# Antibody Fv design against a bacterial DUF2969 protein

The starting design was a 228-residue antibody Fv that had no well-defined position on its target, a bacterial DUF2969 domain-containing protein. Binding was never measured: all structures and outcomes here are computed predictions.

Target: MSKKNKDIEVRVEEEKAQYNGANVLMNKLFIGKKEIGRVIPQNDKKFIIEIDGKQEGTAKNLDEAFETIIRQWNLSE

Starting design: VH: QVQLQESGAGLVKPSETLSLTCGVAGGFNGVPKWSWIRQPPGKGLEWIGEISNYGTPNYNPSLKSRVTISVDTSKSQFSLKLSSVTAADTAVYYCARATLLNLRPWAMDYWGQGTLVTVSS VL: DIQMTQSPSILSASVGDRVTITCRASQSIGTNLAWYQQKPGKAPTLVIYDASSLASGVPSRFSGTESGTEFTLTISSLQPDDFATYYCQQSKSYPYTFGQGTKLEIK

Predicted starting complex, target first:
């Protein structure tokens, strides 16, 4: 409850990075200045979800990955 | 602060393709879903489908074989094509933004004004 | 598909009345329920999201509640601006579906 702000939106930033020796286009999700999760693509059908530096699972596309991160944030009261 | 506006032909002949564009001012950031909804005159609302900024569409199964929704983020626009139209497709067509409001379940917080599309010879 | 059933279809009321509109989901949707208001010739506007949260700019006389699969929209003291058609909509599962609508008319 107290972590949520009525007037804030999730912001997405793309970042070129290396993940396990491969160049990837990572997506980071923010609320204000706080990174709430990141998505690391593996291929067209597999995206790794990281929250608080831990791998929390995979998704089949970016939309599923983003929704997972946002739902997890909402539940972490 | 977000404004949506439908545009396209208001009259479409049977068997042809209905084509609409929604222009969006503001609100393209984040993780929105861009939706199309229709309302036959005097009747209720029907969700047609949606598409994200990342190109993942979801369509109402009742229309899936005939509907295409596209997004062009560089033009801040998304579009609807509905093929093989009949008189049953006559409706007011709305575009809308669906997003998490204060990080809560998806809702359509901004709607266009709607445009009537009549399917007639 | 999740079916949303509204009652009543038409509700006649006077300014100042307390009115309640009901929406029932055919299966569990949690709080994934929104209420929209639509005036003739206009687009719908969001009234309630997340079953009970008031949308920005909506008067506090509007409220929403849930119990299981039953959702209600209540207007505590009806104003002239509130005469409209109201729709509920679920966003739990594709396809998203609307109730058939409740027309709130002046008595």
């Amino acid at each position: 409850m107290s972590k949520k702000n009525k007037d804030i939106e999730v912001r997405v930033e793309e970042e070129k990075a290396q993940y396990n020796g491969a160049n990837v286009l990572m997506n980071k999700l923010f609320i204000g200045k706080k990174e709430i999760g990141r998505v690391i693509p593996q291929n067209d059908k597999k995206f790794i979800i990281e929250i608080d530096g831990k791998q929390e699972g995979t998704a089949k596309n970016l939309d599923e990955a983003f929704e997972t991160i946002i739902r997890q944030w909402n539940l972490s009261e | 602060q977000v404004q949506l506006q439908e545009s396209g032909a208001g009259l479409v002949k049977p068997s042809e393709t209905l084509s609409l564009t929604c222009g969006v001012a503001g609100g393209f950031n984040g993780v929105p879903k861009w939706s199309w909804i229709r309302q036959p005159p005097g009747k209720g609302l029907e969700w047609i489908g949606e598409i994200s900024n990342y190109g993942t569409p979801n369509y109402n199964p009742s229309l899936k074989s005939r509907v295409t929704i596209s997004v062009d983020t560089s033009k801040s626009q998304f579009s609807l094509k509905l093929s093989s139209v009949t008189a049953a497709d006559t409706a007011v067509y709305y575009c809308a933004r669906a997003t998490l409001l204060n990080l809560r379940p998806w809702a359509m917080d901004y709607w266009g004004q709607g445009t009537l599309v009549t399917v007639s010879s | 598909d999740i079916q949303m059933t509204q009652s009543p279809s038409i509700l006649s009321a006077s300014v100042g009345d307390r009115v309640t509109i009901t929406c029932r989901a055919s299966q569990s949707i949690g709080t994934n329920l929104a209420w929209y208001q639509q005036k003739p010739g206009k687009a719908p506007t969001l009234v309630i999201y997340d079953a009970s949260s008031l949308a920005s700019g909506v008067p506090s006389r509007f409220s929403g509640t849930e119990s299981g699969t039953e959702f209600t929209l209540t207007i505590s003291s009806l104003q002239p601006d509130d005469f409209a058609t109201y729709y509920c909509q679920q966003s739990k599962s594709y396809p998203y579906t609307f109730g058939q609508g409740t027309k709130l008319e002046i008595k």

Residues were numbered sequentially along each chain, not by an antibody scheme. Each mutant was made from the best design so far, called the reference, and compared with it.

1. The predicted outcome of VH Leu103→Phe was a loss of binding. The edit put a larger, aromatic side chain in place of a branched aliphatic one in CDR-H3. Neither design could be placed reliably on the target, so no contacts explained the difference. The starting design remained the reference.

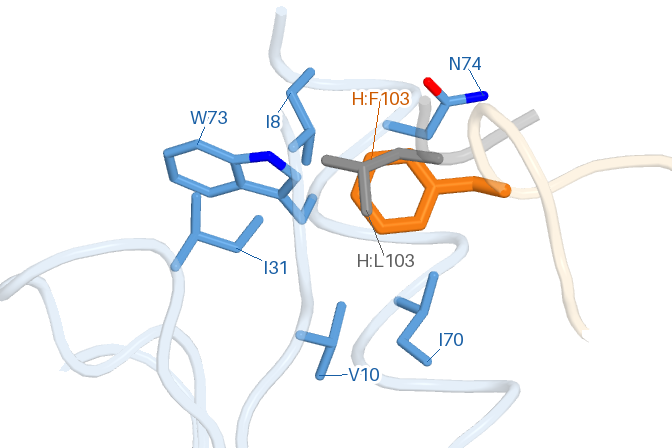
VH Leu103→Phe near target Ile8, Val10, Ile70 and Trp73, with the old side chain in gray, the new one in orange and target residues in blue. Each close-up shows one of several predicted models, with close polar atoms joined by dashes; the description keeps to bonds found in a majority of the models.

2. Under VL Tyr96→Trp, interaction with the target was predicted to be favoured. The Fv now had a defined pose, although the new CDR-L3 tryptophan made no consistent contact with the target. This position usually lies where VL meets VH, so the larger ring may have helped indirectly by supporting the binding loops. The mutant became the reference.

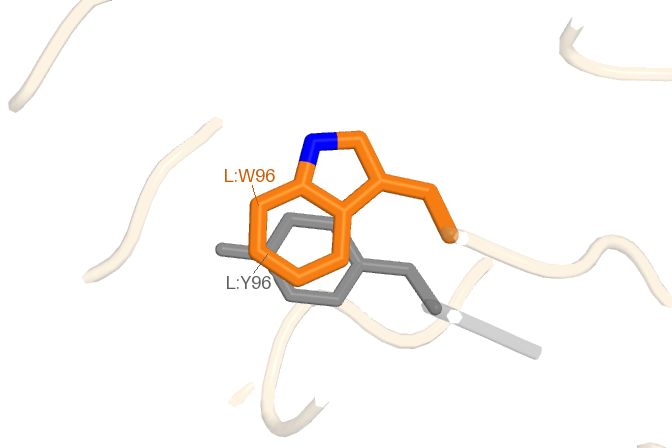
VL Tyr96→Trp, with no target residue near enough to be drawn.

3. VH Lys33→Ile/Tyr54→Trp/Leu103→Lys/Arg104→His was predicted to be highly detrimental to binding. In the reference, VH Lys33 in CDR-H1 formed a salt bridge with target Glu67, and VH Tyr54 in CDR-H2 lay against target Leu62 and Phe66. VH Leu103 sat among target Ile8, Val10, Ile70 and Trp73, with a backbone hydrogen bond to target Asn74, while VH Arg104 had no lasting partner. The mutant lost its defined pose and was dropped. Putting a charged lysine into a hydrophobic site was a plausible cause, but the other edits could have contributed.

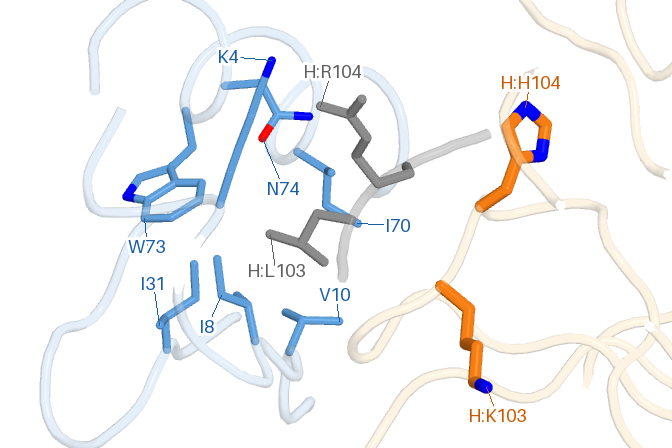
VH Leu103→Lys/Arg104→His laid onto the reference pose, near target Lys4, Ile8, Val10, Ile70 and Trp73.

4. Against the reference, VH Val31→Ile won on predicted affinity. Valine at this CDR-H1 position touched target Phe66, and isoleucine kept that contact while also reaching target Ile70, one helical turn along. The extra carbon probably covered this hydrophobic surface more fully. The edit was carried forward.

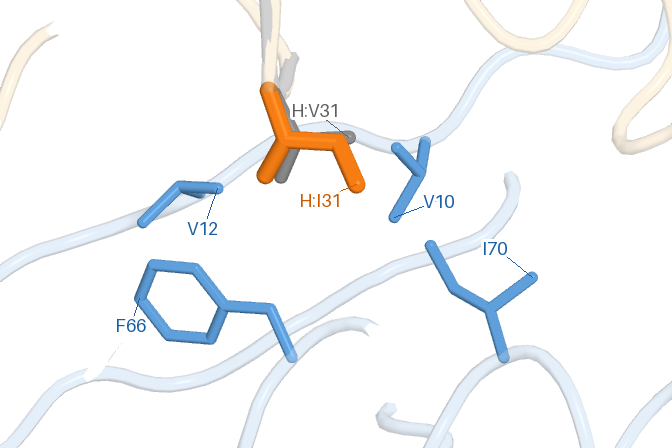
VH Val31→Ile beside target Val10, Val12, Phe66 and Ile70.

5. The computed outcome of VH Leu100→Phe/Arg104→Trp was a large loss of binding. In CDR-H3, VH Leu100 had rested on target Ile70, and VH Arg104 had been close to the like charge of target Lys4. Although that possible repulsion was removed, the mutant found no settled position. The two bulky rings may have been hard to accommodate, though their effects could not be separated. Neither was kept.

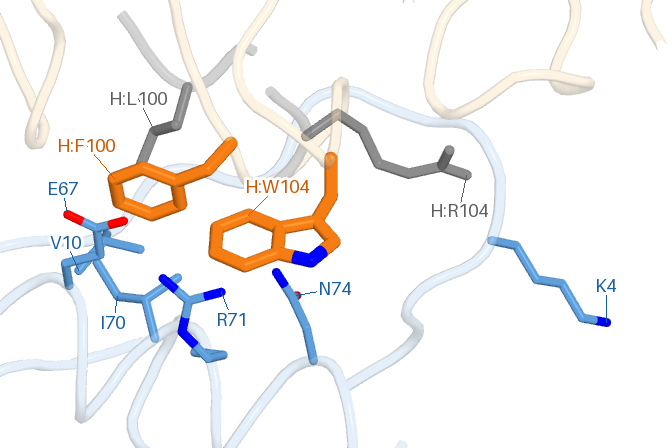
VH Leu100→Phe/Arg104→Trp with target Lys4, Glu67, Ile70, Arg71 and Asn74.

6. With VH Thr56→Ser/Ala98→Leu and VL Thr31→Ser/Lys92→Tyr together, the modelled interaction was disfavoured. Serine at VH 56 in CDR-H2 preserved the hydrogen bond that threonine made to target Asp63. The other positions, in CDR-H3, CDR-L1 and CDR-L3, did not consistently touch the target before or after. The contacts therefore left the loss unexplained, and the reference stood.

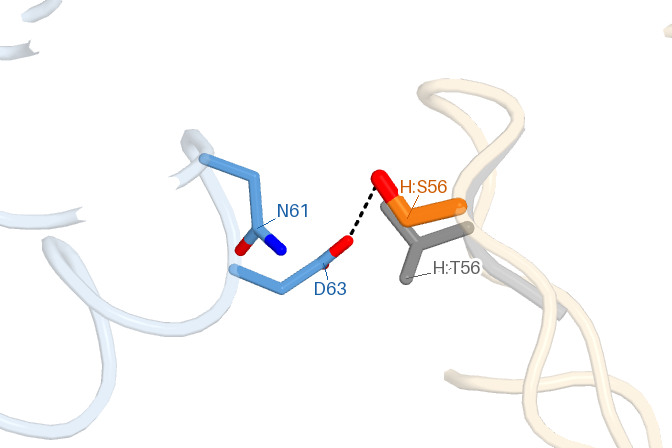
VH Thr56→Ser next to target Asn61 and Asp63.

7. Applied to the reference, VH Ile31→Thr was predicted to be very harmful to binding. Isoleucine had contacted target Phe66 and Ile70, whereas threonine reached only Phe66. Threonine is about the size of the original valine but carries a hydroxyl, so it probably both fell short and brought a polar group onto a nonpolar surface. Isoleucine was retained.

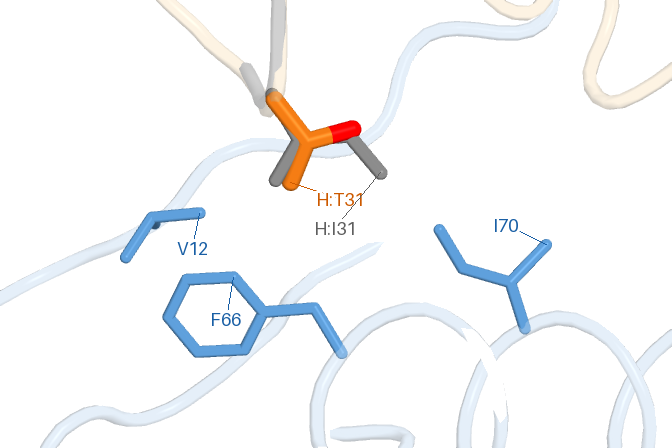
VH Ile31→Thr with target Val12, Phe66 and Ile70.

8. VH Thr56→Tyr/Leu100→Arg beat the reference on computed affinity. VH Tyr56 gave up the hydrogen bond to target Asp63 and instead lay across target Asn61, Leu62 and Asp63. VH Arg100 kept the contact with target Ile70 and added a salt bridge to target Glu67, as suits a long aliphatic stem with a charged tip. Meanwhile, VH Lys33 switched its salt bridge from target Glu67 to Asp63. Pairing both acidic residues may have helped, but neither edit could be credited alone. Both entered the reference.

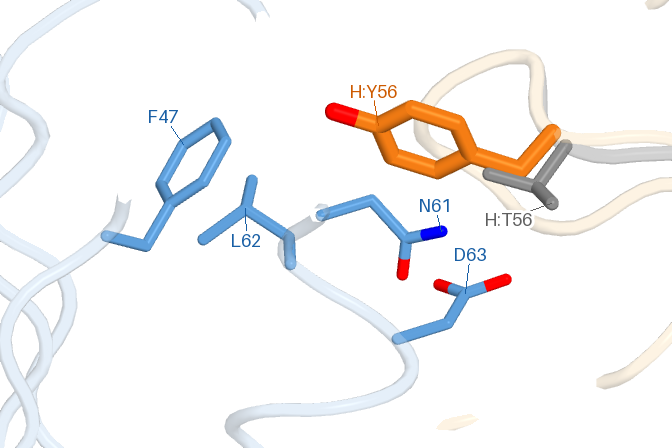
VH Thr56→Tyr beside target Phe47, Asn61, Leu62 and Asp63.

9. The expected result of VH Tyr56→Arg/Leu103→Tyr was a steep fall in binding. VH Tyr56 had covered target Asn61 through Asp63, and VH Leu103 had nestled among target Ile8, Val10, Ile31 and Trp73. The mutant had no reliable pose and was set aside. Tyrosine may have been too large for the leucine's site, in line with the earlier phenylalanine result, though the arginine could also have mattered.

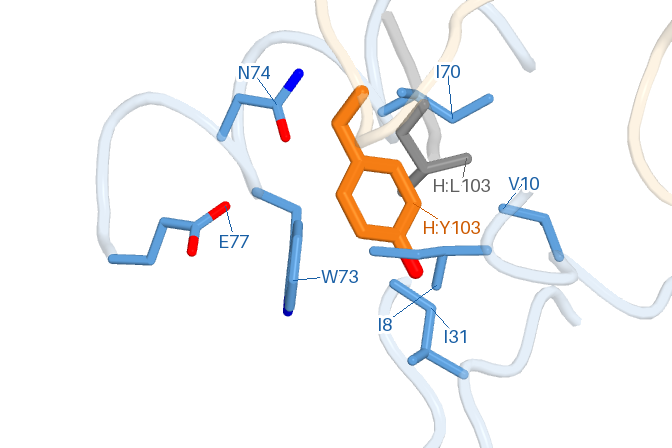
VH Leu103→Tyr among target Ile8, Val10, Ile31, Ile70, Trp73 and Asn74.

10. Under VH Arg104→Glu, interaction with the target was predicted to be strongly disfavoured. Arginine had only grazed target Lys4, and glutamate made similarly faint contact with target Ser2 and Lys4. An acid near a lysine might have looked helpful, and these contacts did not account for the loss. One possibility was that the charge reversal disturbed CDR-H3 or weakened attraction to the target's acidic residues. Arginine stayed.

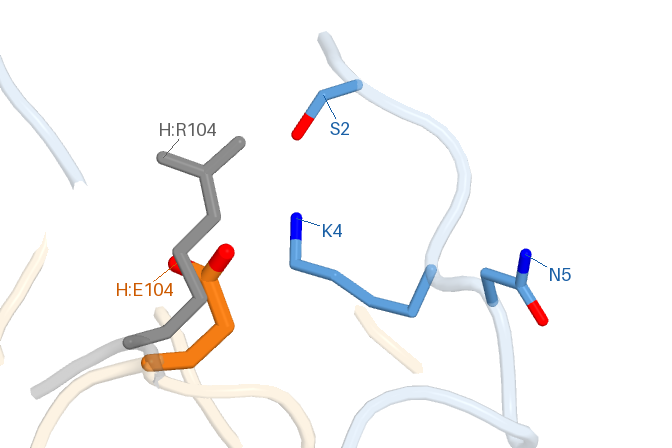
VH Arg104→Glu near target Ser2, Lys4 and Asn5.

11. VH Ile31→Trp/Tyr56→Arg/Leu103→Tyr/Trp106→Asn was predicted to be severely detrimental to binding. It repeated the edits of mutant 9 and altered two more contact residues. VH Ile31 by now lay against target Val10, Val12 and Phe66, and VH Trp106 in CDR-H3 rested on target Glu67. No clear pose emerged, and the mutant was discarded. Because the repeated pair had already fared badly, the result said little about the added edits.

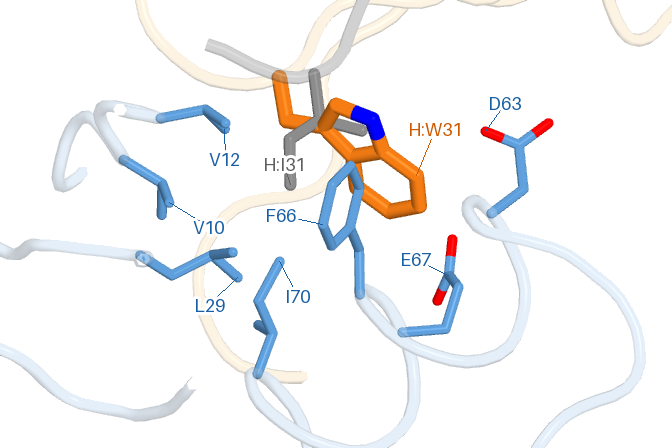
VH Ile31→Trp with target Val10, Val12, Leu29, Phe66 and Ile70.

12. Against the reference, VH Ile31→Arg/Arg100→Ser/Asn102→Pro/Leu103→Ile lost heavily on predicted affinity. The edits put a charge at the hydrophobic VH 31 contact, removed the salt-bridge partner of target Glu67 and changed the branching at VH 103. VH Asn102 in CDR-H3 had hydrogen-bonded to the backbone of target Lys6, Asp7 and Ile8, a role ill suited to proline, which has no donor. Any of these changes could have cost the mutant its defined pose, and none was kept.

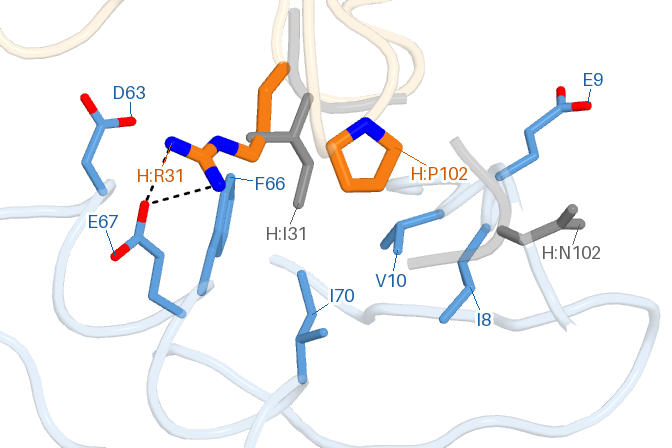
VH Ile31→Arg/Asn102→Pro near target Ile8, Glu9, Val10, Phe66 and Ile70.

13. The predicted outcome of VH Gly55→Arg/Tyr56→Thr/Pro57→Ala/Thr99→Val was a gain in binding. Threonine at VH 56 lost the tyrosine's contacts with target Asn61 and Leu62, but stayed against Asp63 and restored the hydrogen bond to it. VH 55 and 57 in CDR-H2 and VH 99 in CDR-H3 had no persistent target contact in either design. Elsewhere, VH Tyr54 gained contact with target Asp63 and VH Leu103 with target Ile70, while VH Lys33 lost its salt bridge to target Asp63. The loops may have settled into a better fit, though no single edit could be credited. All four were carried forward.

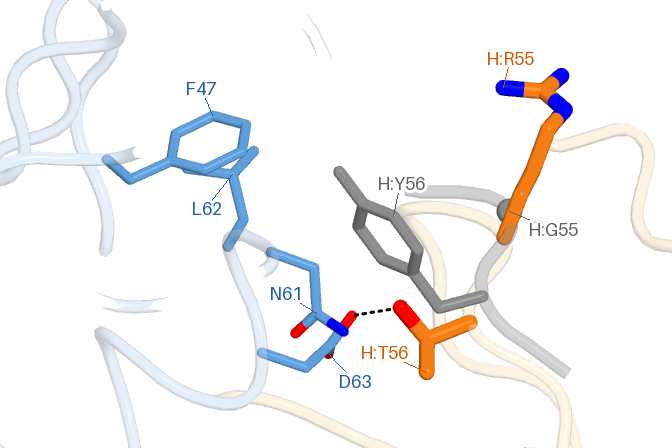
VH Gly55→Arg/Tyr56→Thr beside target Phe47, Asn61, Leu62 and Asp63.

14. Under VL Trp96→Arg, the modelled interaction was essentially unaffected. Neither side chain engaged the target consistently, although VH Tyr54 lost its contact with target Asp63. Whatever had favoured tryptophan over tyrosine earlier, an aromatic ring did not appear necessary here at this stage. The reference kept tryptophan.

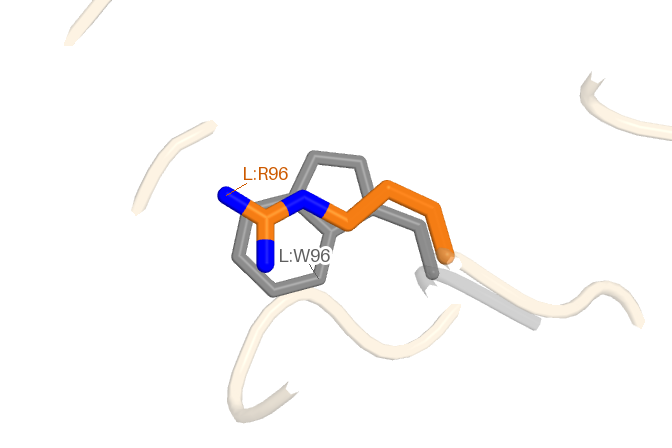
VL Trp96→Arg, with no target residue within drawing range.

15. VH Phe28→Ser was predicted to be about neutral for binding. This CDR-H1 position had no stable target contact with either side chain, which probably explained why losing a large ring mattered so little. Phenylalanine was retained.

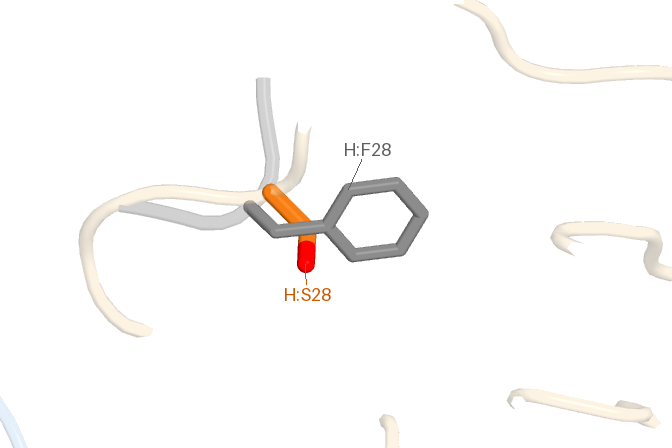
VH Phe28→Ser, with no target residue close enough to show.

The best design overall was mutant 13, which was predicted to bind far better than the start and had a confidently modelled interface. It carried VH Val31→Ile/Gly55→Arg/Pro57→Ala/Thr99→Val/Leu100→Arg and VL Tyr96→Trp.

Final design: VH: QVQLQESGAGLVKPSETLSLTCGVAGGFNGIPKWSWIRQPPGKGLEWIGEISNYRTANYNPSLKSRVTISVDTSKSQFSLKLSSVTAADTAVYYCARAVRLNLRPWAMDYWGQGTLVTVSS VL: DIQMTQSPSILSASVGDRVTITCRASQSIGTNLAWYQQKPGKAPTLVIYDASSLASGVPSRFSGTESGTEFTLTISSLQPDDFATYYCQQSKSYPWTFGQGTKLEIK

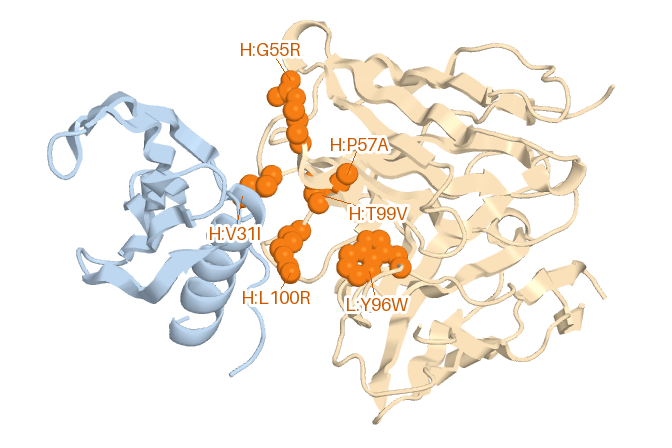
The whole final complex, with the target in pale blue, the binder in pale orange and side chains that differ from the start as orange spheres.

The predictions favoured a binder whose VH loops covered the target's helical face from Leu62 to Asn74, along with neighbouring strand and loop residues. The hydrophobic part suited medium-sized aliphatic side chains: isoleucine at VH 31 against target Val12 and Phe66, and leucine at VH 103 among target Ile8, Val10, Ile31, Ile70 and Trp73. Single edits supported both choices.

The other preferences were inferred from contacts and combined edits. Target Asp63 took hydrogen bonds from the small hydroxyl residues VH Ser52 and Thr56, while the aromatic VH Tyr54 lay over target Leu62, Asp63 and Phe66. Target Glu67 was met by the positive charge of VH Arg100 and the ring of VH Trp106. The target's backbone offered further hydrogen bonds, from Lys6 through Ile8 to VH Asn102, and from Val10 to the backbone of VH Gly30.

The predictions argued against a shorter or polar side chain at VH 31, an aromatic one at VH 103 and glutamate at VH 104. They also disfavoured replacing several interface side chains at once, which usually left the Fv without a defined pose.